# Fitting a minibinder to a bacterial lipocalin

The surface that the binder covered on its target, a bacterial lipocalin, was a patch of strands and loops rich in arginines and aromatic side chains. The binder was a small, three-helix protein of 67 residues.

Target sequence: MRLLTTCAGLALAALAGCASPPRGVEPVSGFQADRYLGTWYEIARLDHRFERGLSNVTAEYTLLEDGRLRVINRGYDERRGRWREIGGVARFMGPRDVASLKVTFFWPFRGAYHVIALDREGYDYAMVTSSSRDYLWILARRPHLDPAVLEGLLAKACQWGFRTDDLIFVEHGGAGG

Starting binder: DEDERVDILSLTAVVAAFLDDLGLDLDDDELNEFVLAKNGNKETITYSDFRKYLEEYLKLKEEEAAQ

Predicted structure:
């Protein structure tokens, strides 16, 4: 109980320091943020309470006048039979051509966002982590992904130590569709 | 910043995920019901009000543990 209260107050400030990607993975360089804008479908995730029970999950990124990105995450809550969304703002941690961002939903709750694999030719798919290997997302411009591409991303994730056997593959086009 | 209104369930999911990363377990349903009641039974809330009610909730949990 005391840890919960102390952590709620002090942990809010402490998360600002855990921004680096997991050791052994690096964010992509040569990142062109303008090509990353728009809607991304979540193909797969390592599950967390943030998205538990959600289907039809999408993220939408738009450019703000000050150079930050507006983030809108949407998902269909299967248990409650309705859509949920939450907005946030992402800013680059360093140079804009390195895909390391900090996403703030509401102060002081924020998380790291690192693109660790990316379709450099078409920006049609991406793989994202946060500050630990408990977080992994596979994103695509369409609600499905070429199986050969998916296999390649899964092989990279496995090589980098992510628990690919625990991935949830997201349903798109059902009741939320 | 602000006056934007967000679903209480979405906000509690963020808090719960954050606390999980610290090894702390949160009763999502209890927090949701507490905040909903404080918010006049409206399912959407501003970030400022949510923070205020979350702090009140945590203080009550601390006081309960001291009993």
């Amino acid at each position: 109980m005391r840890l919960l209260t102390t952590c709620a107050g002090l942990a809010l400030a402490a998360l600002a320091g855990c921004a680096s990607p997991p050791r052994g993975v690096e964010p992509v360089s040569g990142f062109q943020a303008d090509r990353y804008l728009g809607t991304w479908y979540e193909i797969a995730r390592l599950d967390h309470r943030f998205e538990r029970g959600l289907s039809n999950v999408t993220a939408e990124y738009t450019l703000l006048e000050d150079g930050r990105l507006r983030v809108i995450n949407r998902g269909y809550d299967e248990r409650r039979g309705r859509w949920r969304e939450i907005g946030g703002v992402a800013r680059f941690m360093g140079p804009r051509d390195v895909a390391s961002l900090k996403v703030t939903f509401f102060w002081p709750f924020r998380g790291a966002y690192h693109v660790i694999a990316l379709d450099r030719e078409g920006y049609d798919y991406a793989m994202v982590t946060s500050s630990s290997r408990d977080y992994l997302w596979i994103l695509a411009r369409r609600p499905h992904l070429d199986p050969a591409v998916l296999e390649g991303l899964l092989a990279k994730a496995c090589q980098w130590g992510f628990r690919t056997d625990d991935l949830i593959f997201v349903e798109h086009g059902g009741a939320g569709g | 910043d602000e006056d934007e209104r967000v679903d209480i369930l979405s906000l509690t999911a963020v808090v719960a995920a954050f606390l999980d990363d610290l090894g702390l377990d949160l009763d999502d349903d209890e927090l949701n019901e507490f905040v909903l009641a404080k918010n006049g039974n409206k399912e959407t809330i501003t970030y400022s009000d949510f923070r205020k009610y979350l702090e009140e909730y945590l203080k009550l949990k601390e006081e309960e543990a001291a009993q």

Nothing here was measured: the structures were modelled, and each sequence change was judged by how its computed interface looked. Every mutant was made from, and compared with, the best design so far, which we'll call the incumbent.

## 1. L22->Q

L22->Q was predicted to be neutral. In the binder's first helix, leucine had rested against target A11, whereas glutamine only grazed target A14. That small hydrophobic contact seemed dispensable, and the starting design stayed.

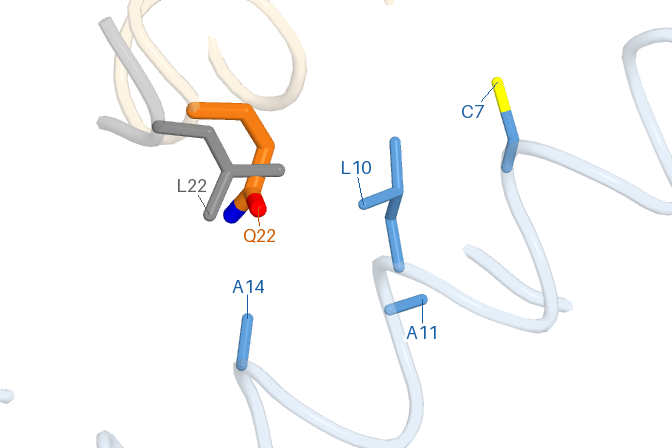
L22->Q near target A11 and A14, with the old side chain gray, the new one orange and target residues blue. Dashes in these pictures mark polar contacts in a single prediction; only those that persist from model to model count as bonds in the text.

## 2. L24->V + L26->W + L58->V

With L24->V + L26->W + L58->V, predicted binding was essentially unchanged. Both valines, one in a loop and one in helix 3, lost touch with target L4. The loop tryptophan kept the backbone hydrogen bond to target R49 and added packing against it. But the pose shifted, and binder D21 lost its hydrogen bond to target Y135, so gains and losses may have cancelled.

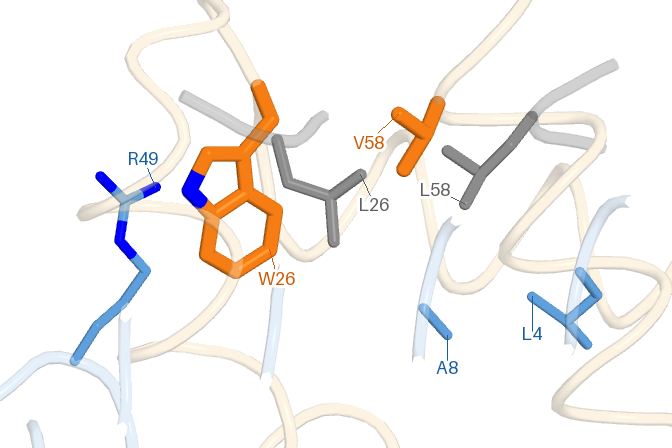
L58->V and L26->W, with target L4, A8 and R49.

## 3. D21->E + Y47->R + E62->A

D21->E + Y47->R + E62->A was predicted to be strongly beneficial, and became the incumbent. In helix 3, tyrosine had simply leaned on target F106. Arginine kept that contact and also hydrogen-bonded to the backbone of target G87 and F105, a natural job for a long side chain tipped with donors.

E21 preserved the aspartate's hydrogen bond and packing with target Y135, while A62 gave up only glancing contacts. The arginine was the likeliest source of the gain, though it was never tested alone.

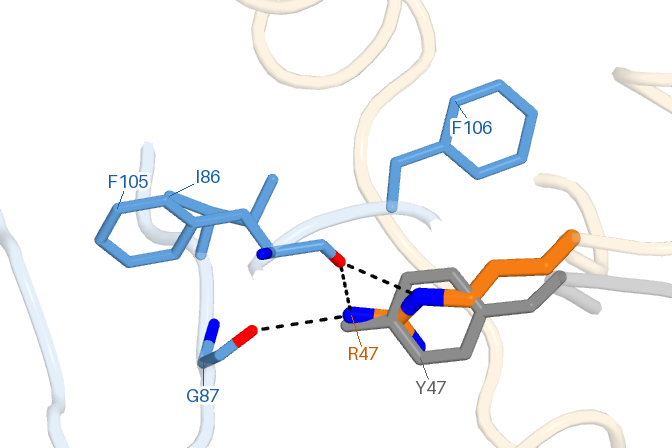
Y47->R beside target G87, F105 and F106.

## 4. L24->M + R51->I

The mutant L24->M + R51->I was predicted to bind more weakly. Neither residue at 24 held a steady contact. In helix 3, isoleucine still packed against target F106 but could not replace arginine's hydrogen bond to the backbone of target W107. That was a plausible cost, although a salt bridge from binder E4 to target R70 also disappeared.

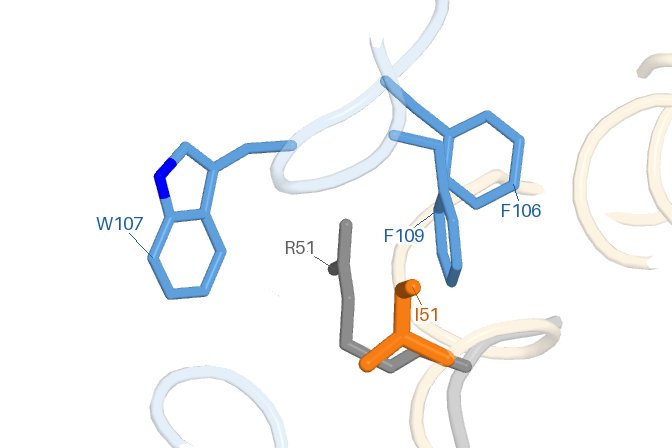
R51->I with target F106, W107 and F109.

## 5. L9->H + L22->E + E55->D

L9->H + L22->E + E55->D made no appreciable difference to predicted binding. Leucine 9, in helix 1, had lain against target R80 and R82. Histidine hydrogen-bonded to both, packed against target R80 and R84, and made a backbone hydrogen bond to the latter. E22 just brushed target L15, and position 55 stayed clear. The richer contacts brought no net gain, perhaps because exposed polar groups bond to water about as well.

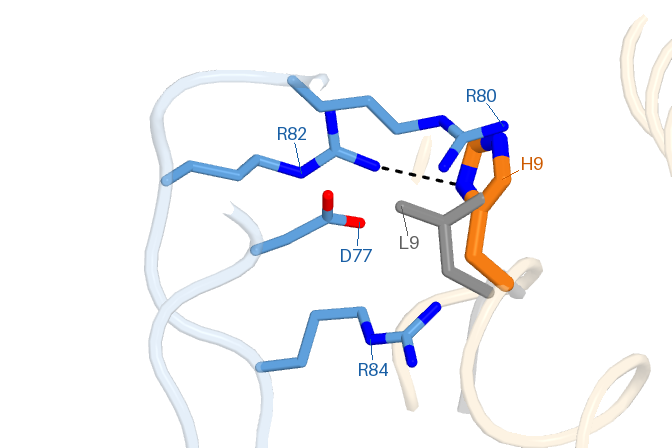
L9->H among target R80, R82 and R84.

## 6. S10->A + A13->Q

Predicted binding was weaker with S10->A + A13->Q, both in helix 1. Alanine 10 still touched target I86, but lacked the hydroxyl that had bonded to the backbone of target E85. Glutamine 13 traded alanine's close fit against target F50 for a hydrogen bond to target R84. Either loss could have been responsible.

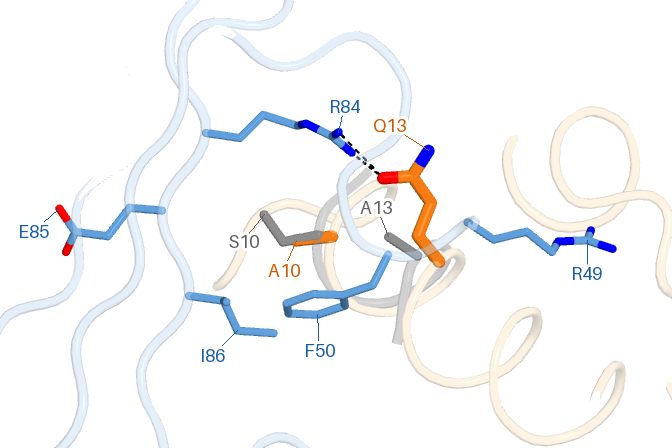
A13->Q and S10->A near target F50, R84, E85 and I86.

## 7. L22->I

L22->I was neutral in the prediction. Neither isomer made lasting contact with the target, and a new hydrogen bond from binder D7 to the backbone of target E85 brought no evident benefit.

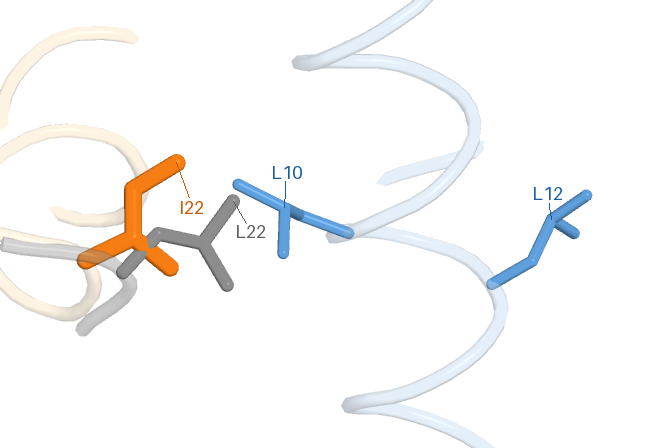
L22->I with target L10 and L12.

## 8. K59->Q

K59->Q left predicted binding about where it was. This helix 3 position had no steady partner before or after, so its charge apparently mattered little.

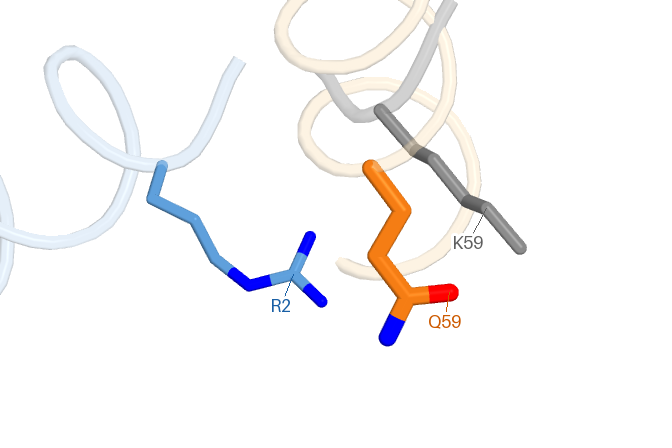
K59->Q with target R2.

## 9. F18->L + R47->F + L58->K

F18->L + R47->F + L58->K was predicted to be severely deleterious. The complex could no longer be modelled with confidence, so we could reason only from the old contacts. Binder F18 had packed against target F109, and L58 had no steady partner. Phenylalanine at 47 could not supply arginine's hydrogen bonds, yet the starting tyrosine had managed without them, so that loss was probably not the whole story.

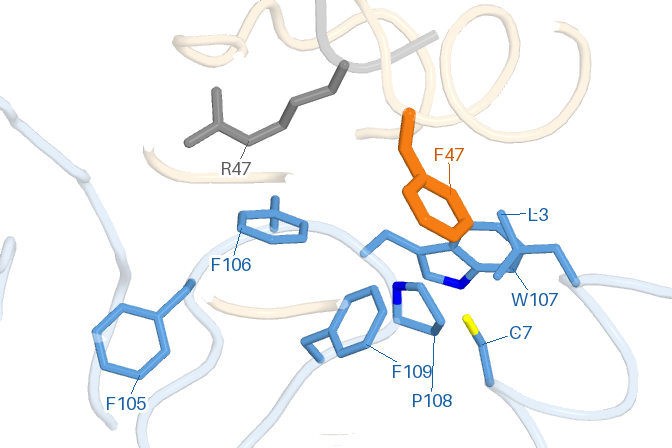
R47->F near target F105, F106 and W107.

## 10. A16->R + L26->Q

A16->R + L26->Q was predicted to weaken binding. Alanine 16, in helix 1, had sat against target R49, and arginine kept the contact while bringing like charges together. Glutamine 26 lost the loop's backbone hydrogen bond to that same target residue, and binder D20 stopped packing against it. Crowding, repulsion and the lost bond could all have contributed.

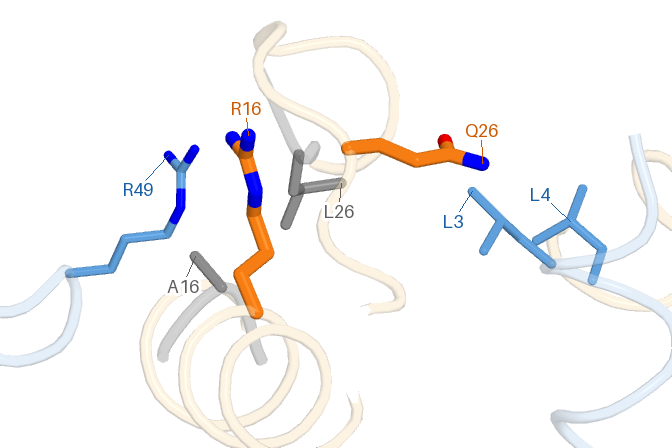
A16->R and L26->Q, with target L3, L4 and R49.

## 11. L11->W + A62->L

Predicted binding was far weaker for L11->W + A62->L, and no reliable arrangement of the complex emerged. Leucine 11, in helix 1, had fitted against target F106, while alanine 62 had no steady contact. The bulky indole was the more likely culprit, though the two substitutions were not separated.

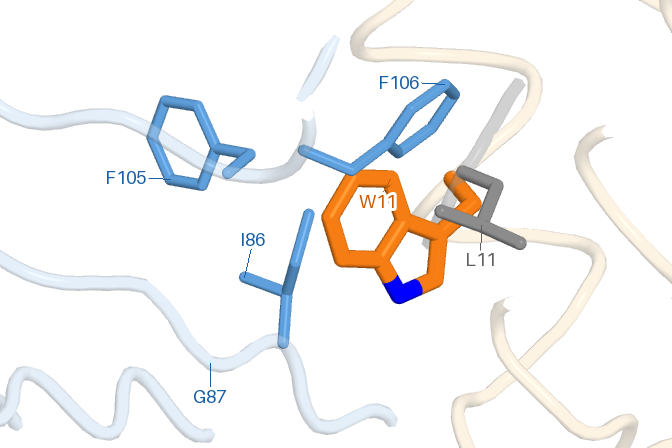
L11->W near target I86, F105 and F106.

## 12. A16->E

On its own, A16->E was predicted to be deleterious. Glutamate kept alanine's packing against target R49 and added a salt bridge, so the contacts did not explain the result. With both charges now having fared poorly here, size may have mattered more than sign. Binder D20, D25 and D28 had also already supplied that arginine with acidic partners in the starting design.

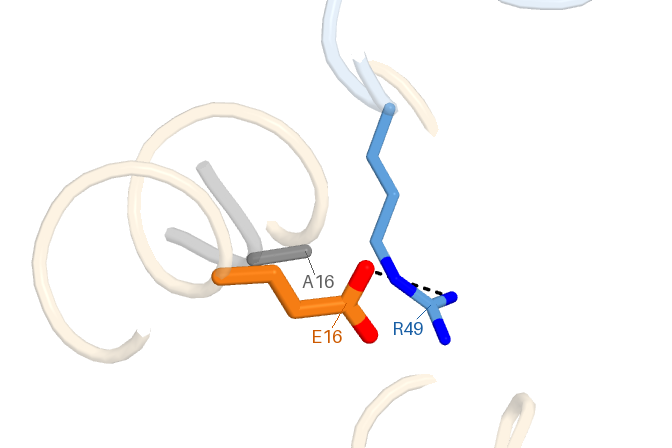
A16->E beside target R49.

## 13. F18->H

F18->H was predicted to bind more tightly, and took over as the incumbent. In helix 1, phenylalanine had packed against target F109; histidine kept that contact and also lay against target R110. A smaller, more polar ring probably suited this boundary between aromatic and charged surface. As a lone substitution, it could take the credit.

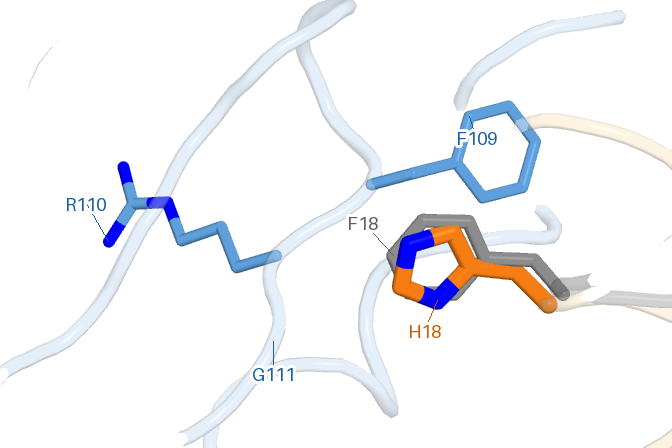
F18->H with target F109, R110 and G111.

## 14. A17->N + D20->Q

Predicted binding was stronger with A17->N + D20->Q, and both helix 1 substitutions were carried forward. Alanine 17 had touched only target F50. Asparagine retained that contact, packed against target R49, and hydrogen-bonded to its backbone and to target Y135, as an amide that both donates and accepts can do. Glutamine 20 stayed against target R49, exchanging a salt bridge for a hydrogen bond.

Nearby, binder H18 gained contact with target F50, and binder L19 with target F109. The helix seemed better seated, though neither amide was tested alone.

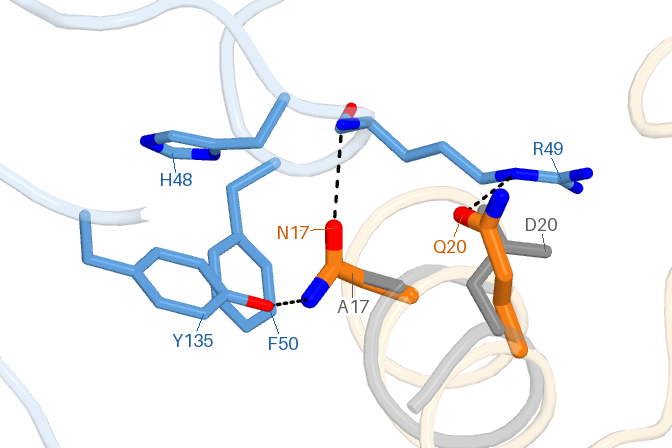
A17->N and D20->Q near target R49, F50 and Y135.

## 15. L22->Q

In this new background, L22->Q was again predicted to be neutral. Leucine now rested on target A13 and A14, while glutamine merely skimmed target A11 and F109. As before, packing here appeared to count for little.

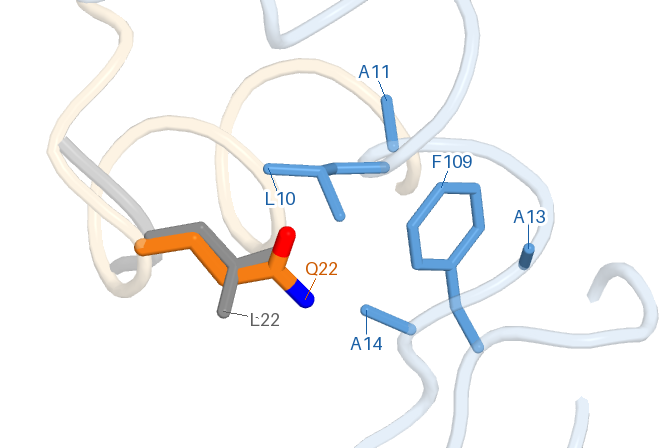
L22->Q near target A11, A13, A14 and F109.

## 16. N32->Q

N32->Q had no clear effect on predicted binding. Lengthening this helix 2 amide removed a faint contact with target R80, and small gains and losses elsewhere left the incumbent in place.

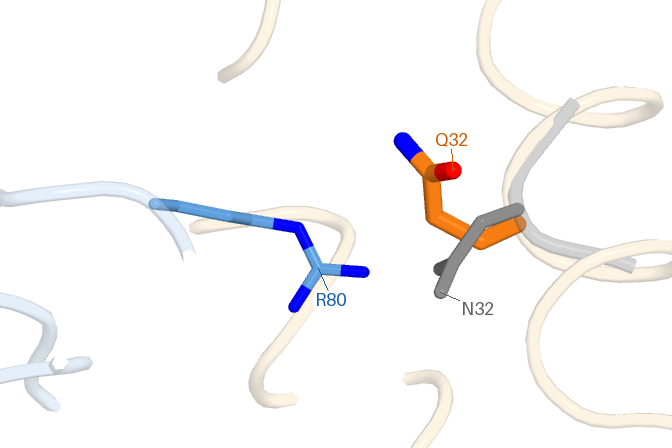
N32->Q with target R80.

## 17. A16->G + L26->V

A16->G + L26->V was predicted to bind about as well as the incumbent. Glycine, like alanine in this background, only grazed target R49, and valine preserved the loop's backbone hydrogen bond to it. This fitted the idea that position 16 needed to stay small, while 26 worked through its main chain.

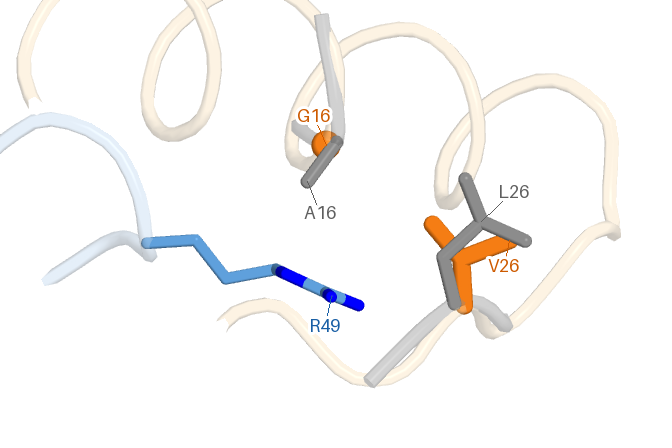
L26->V and A16->G with target R49.

## What this target wanted

The best design was mutant 14, carrying A17->N + F18->H + D20->Q + D21->E + Y47->R + E62->A. It was predicted to bind far more tightly than the start, with a confidently modelled interface.

Final binder: DEDERVDILSLTAVVANHLQELGLDLDDDELNEFVLAKNGNKETITRSDFRKYLEEYLKLKAEEAAQ

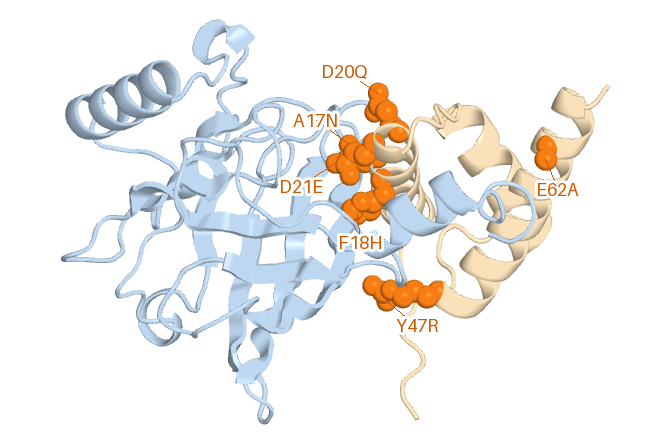
The final complex, with the target pale blue, the binder pale orange and side chains that differ from the start as orange spheres.

The predictions favored a first helix with modest hydrophobic side chains, binder A13, V14, L11 and V15, against target F50, F105, F106 and F109. Around these they favored well-placed polar groups: serine at binder 10 for the backbone of target E85, histidine at 18 against target F109 and R110, and amides at 17 and 20 with glutamate at 21 for target R49 and Y135.

From helix 3, they favored arginines at binder 47 and 51, which both packed against target F106 and bonded to the neighboring backbone. Binder D7, D25, D28, D29 and E43 paired with target arginines, though these were never varied. Binder positions 9, 22, 32, 55 and 59 tolerated the changes tried.

The predictions argued against a long, charged side chain at binder 16, even one that formed a salt bridge. Less certainly, since these changes came in combinations, they argued against bulk at 11 or 13 and against giving up the hydrogen bonds to the target's backbone from 10, 47 and 51.